Nanobody design against Diabrotica thioredoxin

The starting design was a nanobody modelled against a strand edge and the C-terminal helix of thioredoxin from Diabrotica. Structures and outcomes alike were computed, so every statement about binding is a prediction.

Target sequence: MLIEIENKADLQNRLKEAGDSLVILEFIASWCGPCKMIGPKVEQLAKRFQDILFFRIDVDEFEDISLQYEVTSMPTFVFMQNNETLETLIGANSEKLVQAVNTYYSLSD

Starting nanobody: EVQLVESGGGLVQTGDSLRLSCAASGSITRIIIMAWFRQAPGKQRELVARVTSGGSLKYADFAKVRFTISRDTAKQTVYLQMSSLRPEDTAVYYCAVVYRAVLYWGQGTQVTVSS

Co-folded model of the target and the binder:
């Protein structure tokens, strides 16, 4: 399930509501070519794994959130569960993204 | 590269307890998740329990009451304490760890519970 985050309060509320769900924060920018290239794969994963919460965050609109998660390049994927960061993936590597999603999904049900 | 060595399996009777151990070794700095899975004959491999580096625990429904997972970070070892064993617990038990977003598997240890 892919959700585009509207503001910092929206993210905080959705993280609270996520409970035990696996959460993947996707940090992007509209000018980011690699973000556009991997976008279809992220949408495919979000449809396939409906129990996983994908939160899409535009770094230009949410600089304070980007600083909190120490995002230095786009795309960045932060895997979280129960307010614990499990993994951070940097870059538009579809194979690593799919592998990480499968890995953490198998351990989160 | 991660290598896993399980121990503690065996043949026991209904109602007995067993403690499984799994030590992780290799060129590793941080293991995010350590877990136990099991696979009974003719069945798919299933999660028994897992523990994160932050101490968060998850148990399968069948394990919640009778099994306890624990972790010794200094030894990079995970344990599964199994109590009140039943014949349906008969399976190969696999240690698993997550390192750099990859699952690594041990070779498994047989647990057989006779009636």
């Amino acid at each position: 399930m892919l959700i585009e985050i509207e503001n910092k309060a929206d993210l905080q509320n959705r993280l609270k509501e996520a409970g035990d769900s696996l959460v993947i924060l996707e940090f992007i920018a509209s000018w980011c070519g690699p973000c556009k290239m991997i976008g279809p794969k992220v949408e495919q994963l979000a449809k396939r794994f409906q129990d996983i919460l994908f939160f899409r965050i535009d770094v230009d609109e949410f600089e304070d959130i980007s600083l909190q998660y120490e995002v230095t390049s786009m795309p960045t994927f932060v895997f979280m569960q129960n307010n614990e960061t499990l993994e951070t993936l940097i870059g538009a590597n579809s194979e690593k993204l799919v592998q990480a999603v499968n890995t953490y999904y198998s351990l989160s049900d | 590269e991660v290598q896993l060595v399980e121990s503690g399996g065996g043949l026991v009777q209904t109602g007995d307890s067993l403690r499984l151990s799994c030590a992780a070794s290799g060129s590793i700095t941080r293991i995010i998740i350590m877990a136990w899975f099991r696979q009974a004959p003719g069945k798919q491999r299933e999660l028994v329990a897992r523990v994160t580096s932050g101490g968060s625990l998850k148990y399968a429904d069948f394990a919640k009451v009778r099994f306890t997972i624990s972790r010794d970070t200094a030894k990079q070892t995970v344990y599964l304490q199994m109590s009140s064993l039943r014949p349906e617990d008969t399976a190969v038990y696999y240690c698993a760890v997550v390192y750099r977003a990859v699952l690594y598997w041990g070779q498994g240890t047989q647990v057989t519970v006779s009636s």

Numbering is sequential along each chain, not by an antibody scheme. The binder's Ile33, Phe37, Leu47 and Val98 gathered around target Leu107. In CDR2, Arg50, Thr52 and Gly54 hydrogen-bonded to target Gln81 or Glu84, while the backbone of CDR3's Ala101 bridged target Glu87 and Thr103. Each round mutated the best binder so far, called the template.

1. Ile32 to Lys, Gly54 to Thr and Ala101 to Ile replaced residues touching, respectively, target Leu86, Glu84, and Glu87, Ala100 and Thr103. The variant ranked about level, and the template stayed. The pose shifted: Ile101 lay against target Glu84, Lys32 and Thr54 found no lasting partner, and new framework contacts may have offset lost CDR2 hydrogen bonds.

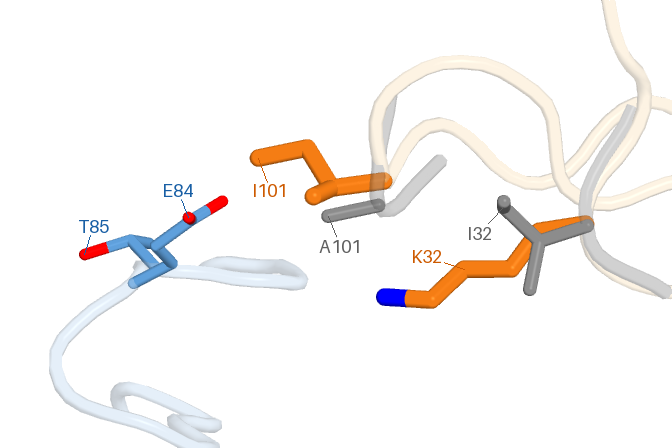
Ala101 to Ile and Ile32 to Lys near target Glu84 and Thr85, with the old binder overlaid on the new pose (old side chains gray, new orange, target blue). In every panel, a dashed line is a polar contact in that particular model; the description keeps to bonds found in a majority of the models.

2. Thr52 to Arg, Lys58 to Thr and Val98 to Ala altered a hydrogen bond to target Glu84 and packing along the target's last helix and tail. Predicted binding was far worse, and no reliable pose emerged. Crowding at 52 or lost hydrophobic bulk at 98 could have contributed.

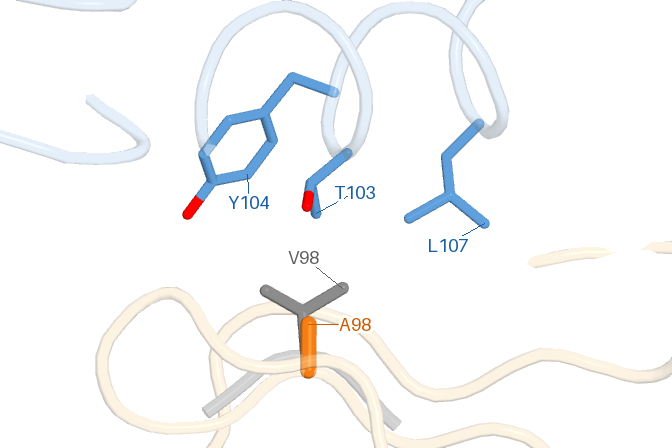
Val98 to Ala, overlaid on the template pose, with target Thr103, Tyr104 and Leu107.

3. Ser53 to Thr and Ser56 to Arg, both grazing target Glu84, came with Val98 to Ile and Ala101 to Met, both against the target helix. This design ranked worse. It could not be placed confidently, leaving the cause open.

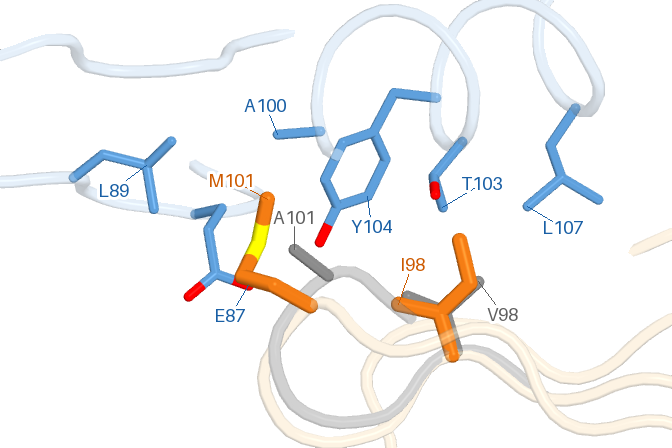
Ala101 to Met and Val98 to Ile, overlaid on the template pose, near target Glu87, Thr103 and Tyr104.

4. Ile32 to Lys changed the contact with target Leu86, and Arg50 to Asn the hydrogen bonds to target Gln81 and Leu107. The pair ranked far worse, with no dependable pose to explain why.

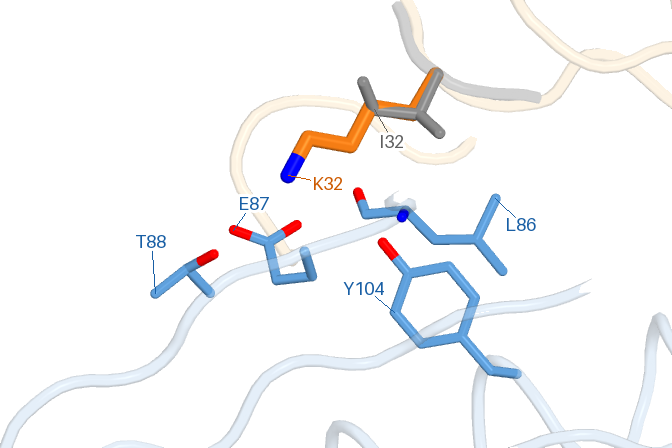
Ile32 to Lys, overlaid on the template pose, near target Leu86 and Tyr104.

5. Thr52, bonded to target Glu84, became Ser, and Arg100, brushing target Glu87, became Tyr. The variant was predicted to bind far worse and had no settled pose. Threonine's methyl group may have helped orient its hydroxyl, but neither mutation was tested alone.

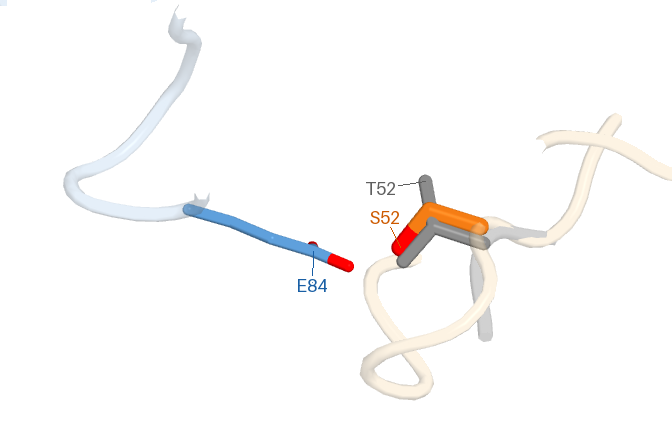
Thr52 to Ser, overlaid on the template pose, beside target Glu84.

6. Ile33 to Ser, Arg50 to Ser, Ala101 to Val and Val102 to His changed residues that together reached target Gln81, Glu87 and the helix from Gln99 to Leu107. The ranking fell steeply. No trustworthy pose remained, possibly because the small serines gave up packing and reach.

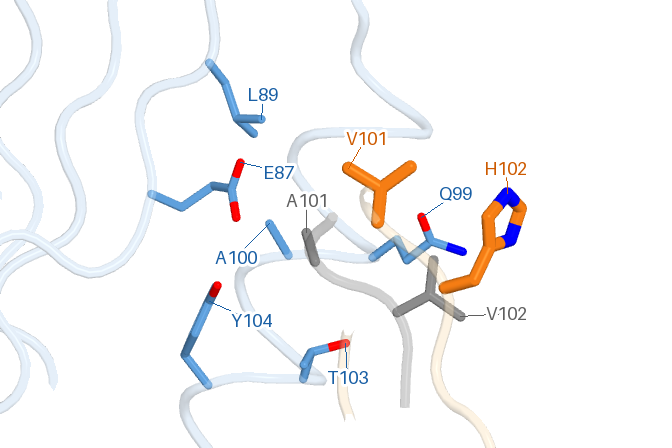
Ala101 to Val and Val102 to His, overlaid on the template pose, near target Glu87, Gln99 and Thr103.

7. Ile32 to Lys, Val98 to Pro and Ala101 to Ile altered contacts with target Leu86, Glu87 and the helix. The result ranked better and became the template. Lys32 only skimmed the target strand, Pro98 rested on target Tyr104 and Leu107, and Ile101 kept its backbone bonds while reaching target Lys96 and Gln99. Binder Ser53 and Ser56 also gained hydrogen bonds. Round 1 shared Lys32 and Ile101, so proline may have shaped CDR3 to seat the isoleucine, although position 54 also differed.

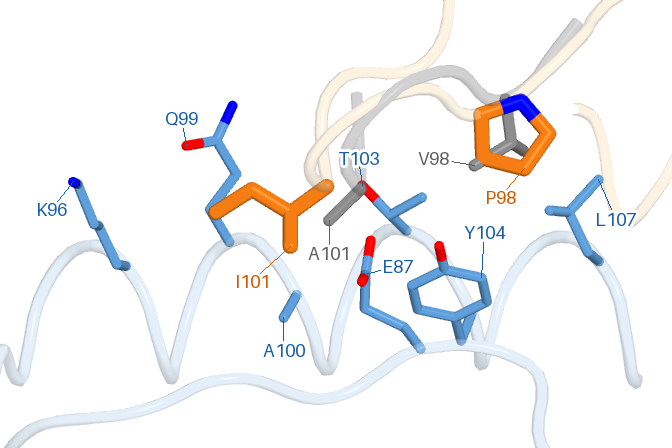
Ala101 to Ile and Val98 to Pro with target Lys96, Gln99, Tyr104 and Leu107.

8. Ser56, hydrogen-bonded to target Asn82, became Gly, and Lys58, lightly touching target Ser108 and Asp109, became Asn. Modelled binding worsened. Asn58 bonded to the target's Ser108 backbone and Arg50 picked up target Asn82, but Gly56 lost contact and may have loosened CDR2.

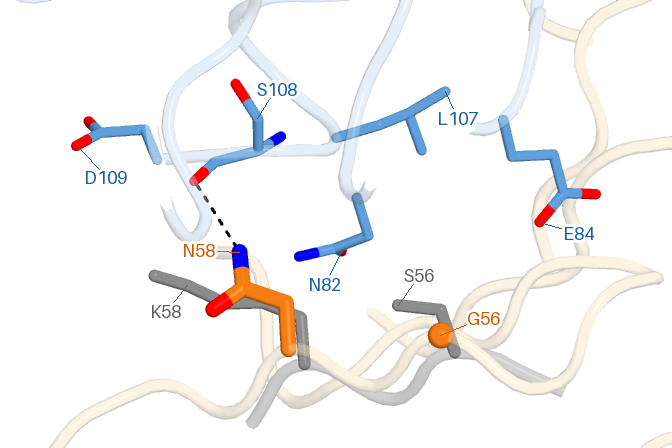
Lys58 to Asn and Ser56 to Gly with target Asn82, Ser108 and Asp109.

9. Gly54 to Thr changed a residue whose backbone bonded to target Glu84, and Arg100 to Tyr one that scarcely met target Glu87. This design was predicted to bind better and was carried forward. Thr54 bonded to and packed against target Glu84. Tyr100 lay on target Glu87 and Leu89, its backbone bonding to Glu87 and Tyr104. The added packing probably outweighed the contacts lost by binder Arg50 and Ile101. Both mutations had appeared without benefit in rounds 1 or 5, suggesting that context mattered.

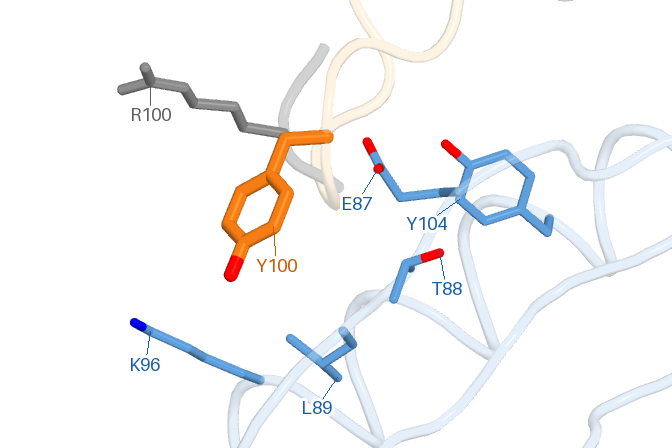
Arg100 to Tyr with target Glu87, Leu89 and Tyr104.

10. Tyr100 to Phe and Ile101 to Leu modified the residues lying on target Glu87 and Leu89 and on target Lys96, Gln99 and Ala100. The variant ranked far worse. Phe100 made no stable contact, and Leu101 traded target Gln99 and Ala100 for Glu87. The tyrosine hydroxyl, isoleucine's branching or both apparently helped seat the loop.

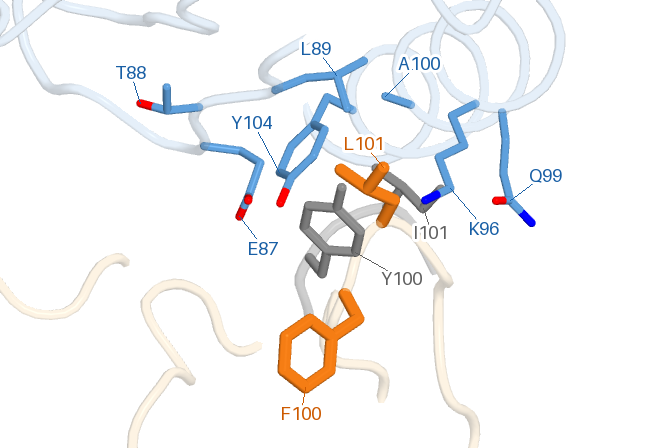
Ile101 to Leu and Tyr100 to Phe with target Glu87, Leu89 and Lys96.

11. Lys32 to Ile, Ser53 to Leu, Thr54 to Ser and Pro98 to Ala affected contacts with target Glu84 through Leu86, Tyr104 and Leu107. Together they ranked worse. Ile32 lacked lysine's bond to the target's Thr85 backbone, Leu53 disengaged, Ser54 kept only a hydrogen bond, and Ala98 missed target Leu107. Several small losses probably added up.

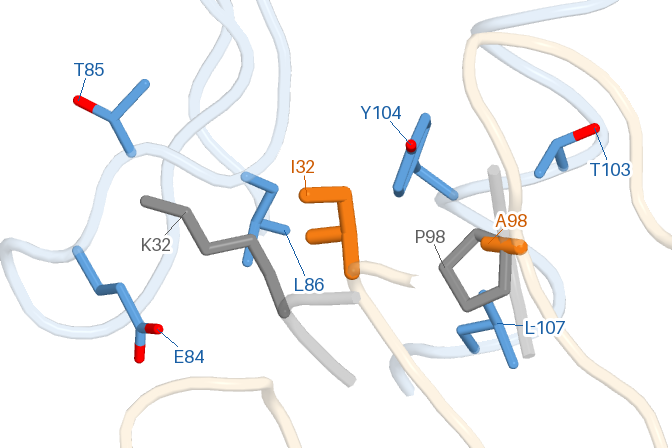
Pro98 to Ala and Lys32 to Ile with target Thr85, Leu86, Tyr104 and Leu107.

12. Ile31 to Pro, at a position without steady contact, accompanied Arg50 to Asn, Ser53 to Met and Ser56 to Asn, which replaced hydrogen-bond partners of target Gln81, Glu84 and Asn82. Predicted binding improved, making this the template. Asn50 bonded to target Gln81 and the Leu107 backbone, while Asn56 lay on target Asn82 and bonded to Glu84. Pro31 and Met53 made little or no contact. Binder Phe37 and Leu47 gained packing at the helix end as Ile33 left it. A shorter residue at 50 may have let the framework approach, though round 4 showed that Asn50 did not suit every background.

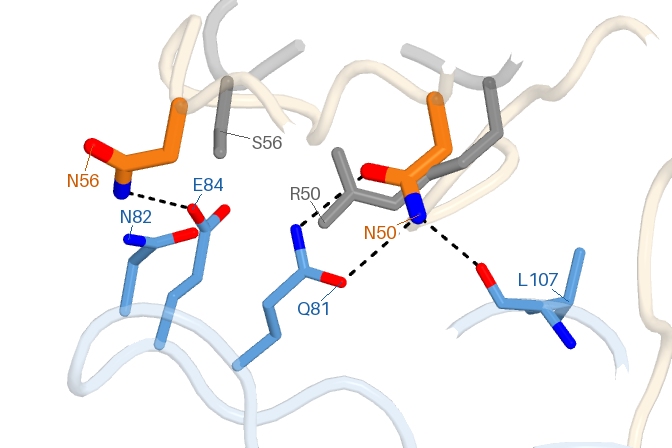
Arg50 to Asn and Ser56 to Asn with target Gln81, Asn82, Glu84 and Leu107.

13. Asn50 to Asp and Thr54 to Glu changed the partners of target Gln81 and Glu84, alongside Leu57 to Ser at the rim and Ile101 to Leu on the helix. The design ranked far worse and lacked a credible pose. New negative charges near target Glu84 may have been repelled.

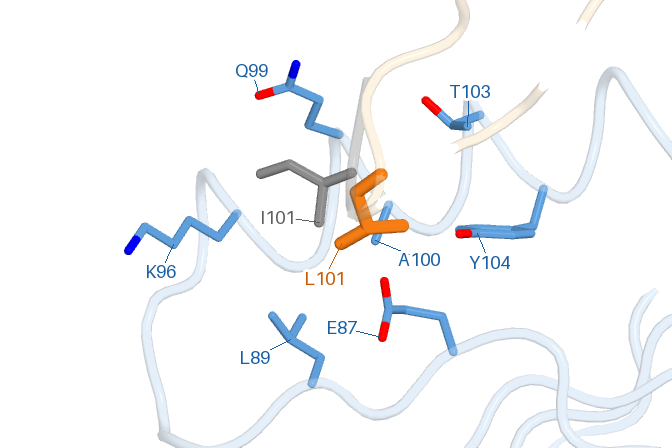
Ile101 to Leu, overlaid on the template pose, with target Lys96, Gln99 and Ala100.

14. Asn50 to Arg, Thr54 to Gly, Asn56 to Ser and Pro98 to Val restored starting residues at contacts with target Gln81, Asn82, Glu84, Tyr104 and Leu107. Binding was predicted to be far worse. In a different pose, Arg50 formed a salt bridge with target Asp109 and the other three touched little or nothing, suggesting that the replaced residues had jointly held the orientation.

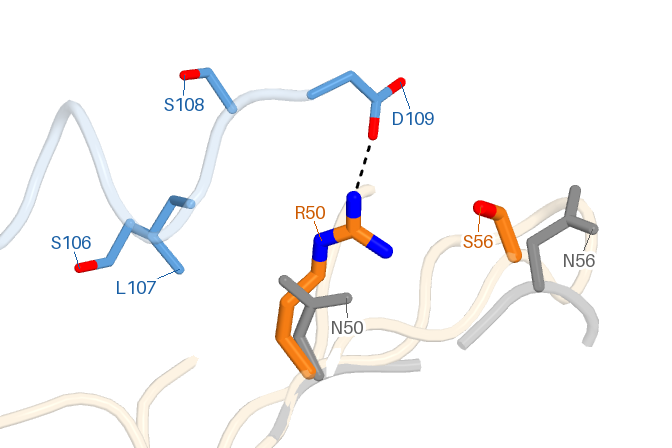
Asn50 to Arg and Asn56 to Ser near target Ser106 through Asp109, with the old binder overlaid on the new pose.

15. Ile33 to Val, Asn56 to Asp and Ile101 to Thr altered contacts with target Leu86, with Asn82 and Glu84, and with the helix. The ranking dropped sharply, and the pose became uncertain. An acid beside target Glu84 and reduced hydrophobic bulk were both plausible causes.

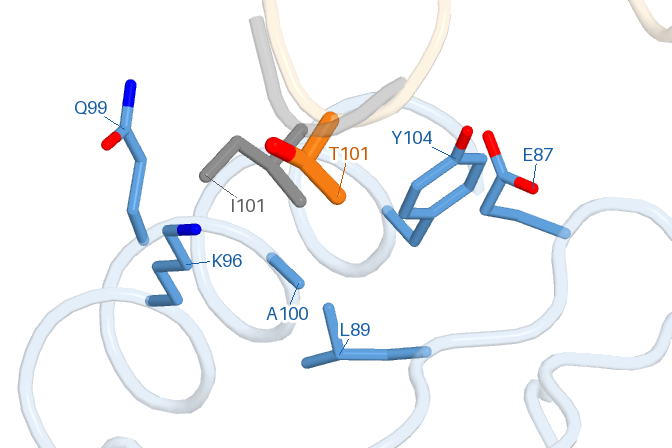
Ile101 to Thr, overlaid on the template pose, with target Lys96, Gln99 and Ala100.

16. Asn50 to Arg, Leu57 to Thr and Ile101 to Ala changed bonds to target Gln81 and Leu107, a faint rim contact, and helix packing. This variant ranked worse. Arg50 kept both bonds, but Thr57 lost contact, Ala101 no longer reached target Gln99, and the framework packing gained in round 12 disappeared. That fitted the idea that arginine held the framework away.

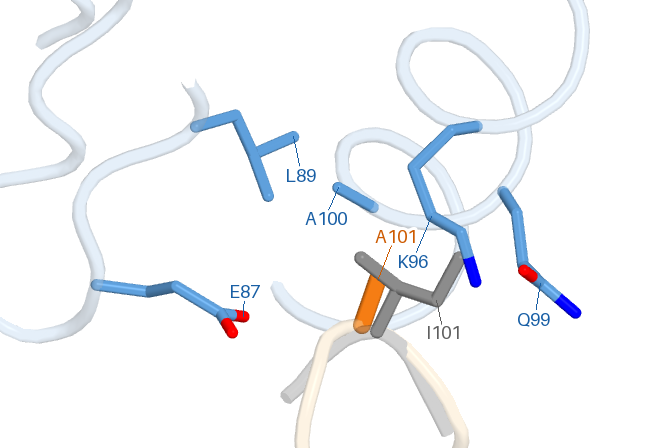
Ile101 to Ala with target Glu87, Lys96, Gln99 and Ala100.

The round 12 design was best overall, ranking far better than the start, with a confidently predicted interface. It carried Lys32, Pro98 and Ile101 from round 7, Thr54 and Tyr100 from round 9, and Pro31, Asn50, Met53 and Asn56 from round 12.

Final nanobody: EVQLVESGGGLVQTGDSLRLSCAASGSITRPKIMAWFRQAPGKQRELVANVTMTGNLKYADFAKVRFTISRDTAKQTVYLQMSSLRPEDTAVYYCAVPYYIVLYWGQGTQVTVSS

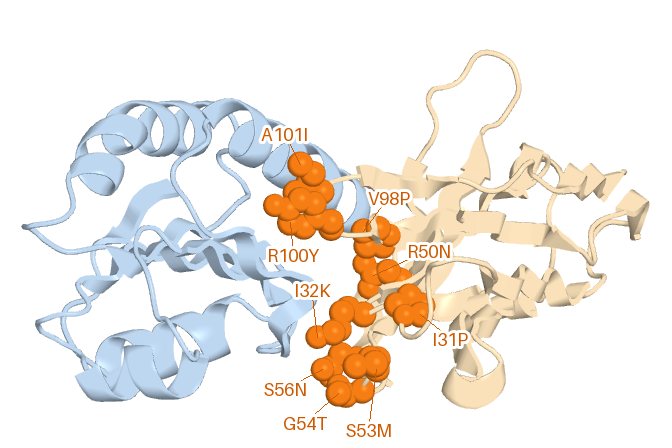
The final complex, with the target pale blue, the binder pale orange and side chains that differ from the start as orange spheres.

The predictions favored compact, neutral hydrogen-bonding residues in CDR2 (Asn50, Thr52, Thr54 and Asn56) facing target Gln81, Asn82 and Glu84. They also favored nonpolar cover for target Leu107 from Phe37, Leu47 and Pro98, with Lys32 and Ile33 on target Leu86 and Lys58 pairing with target Asp20. In CDR3, the preferred pair was Tyr100 at target Glu87 and Leu89 and Ile101 along target Lys96, Gln99 and Ala100. Combinations that put acids in CDR2, replaced Thr52, or swapped that CDR3 pair for close relatives were disfavored. Because mutations always came in groups, these preferences applied to residues in combination.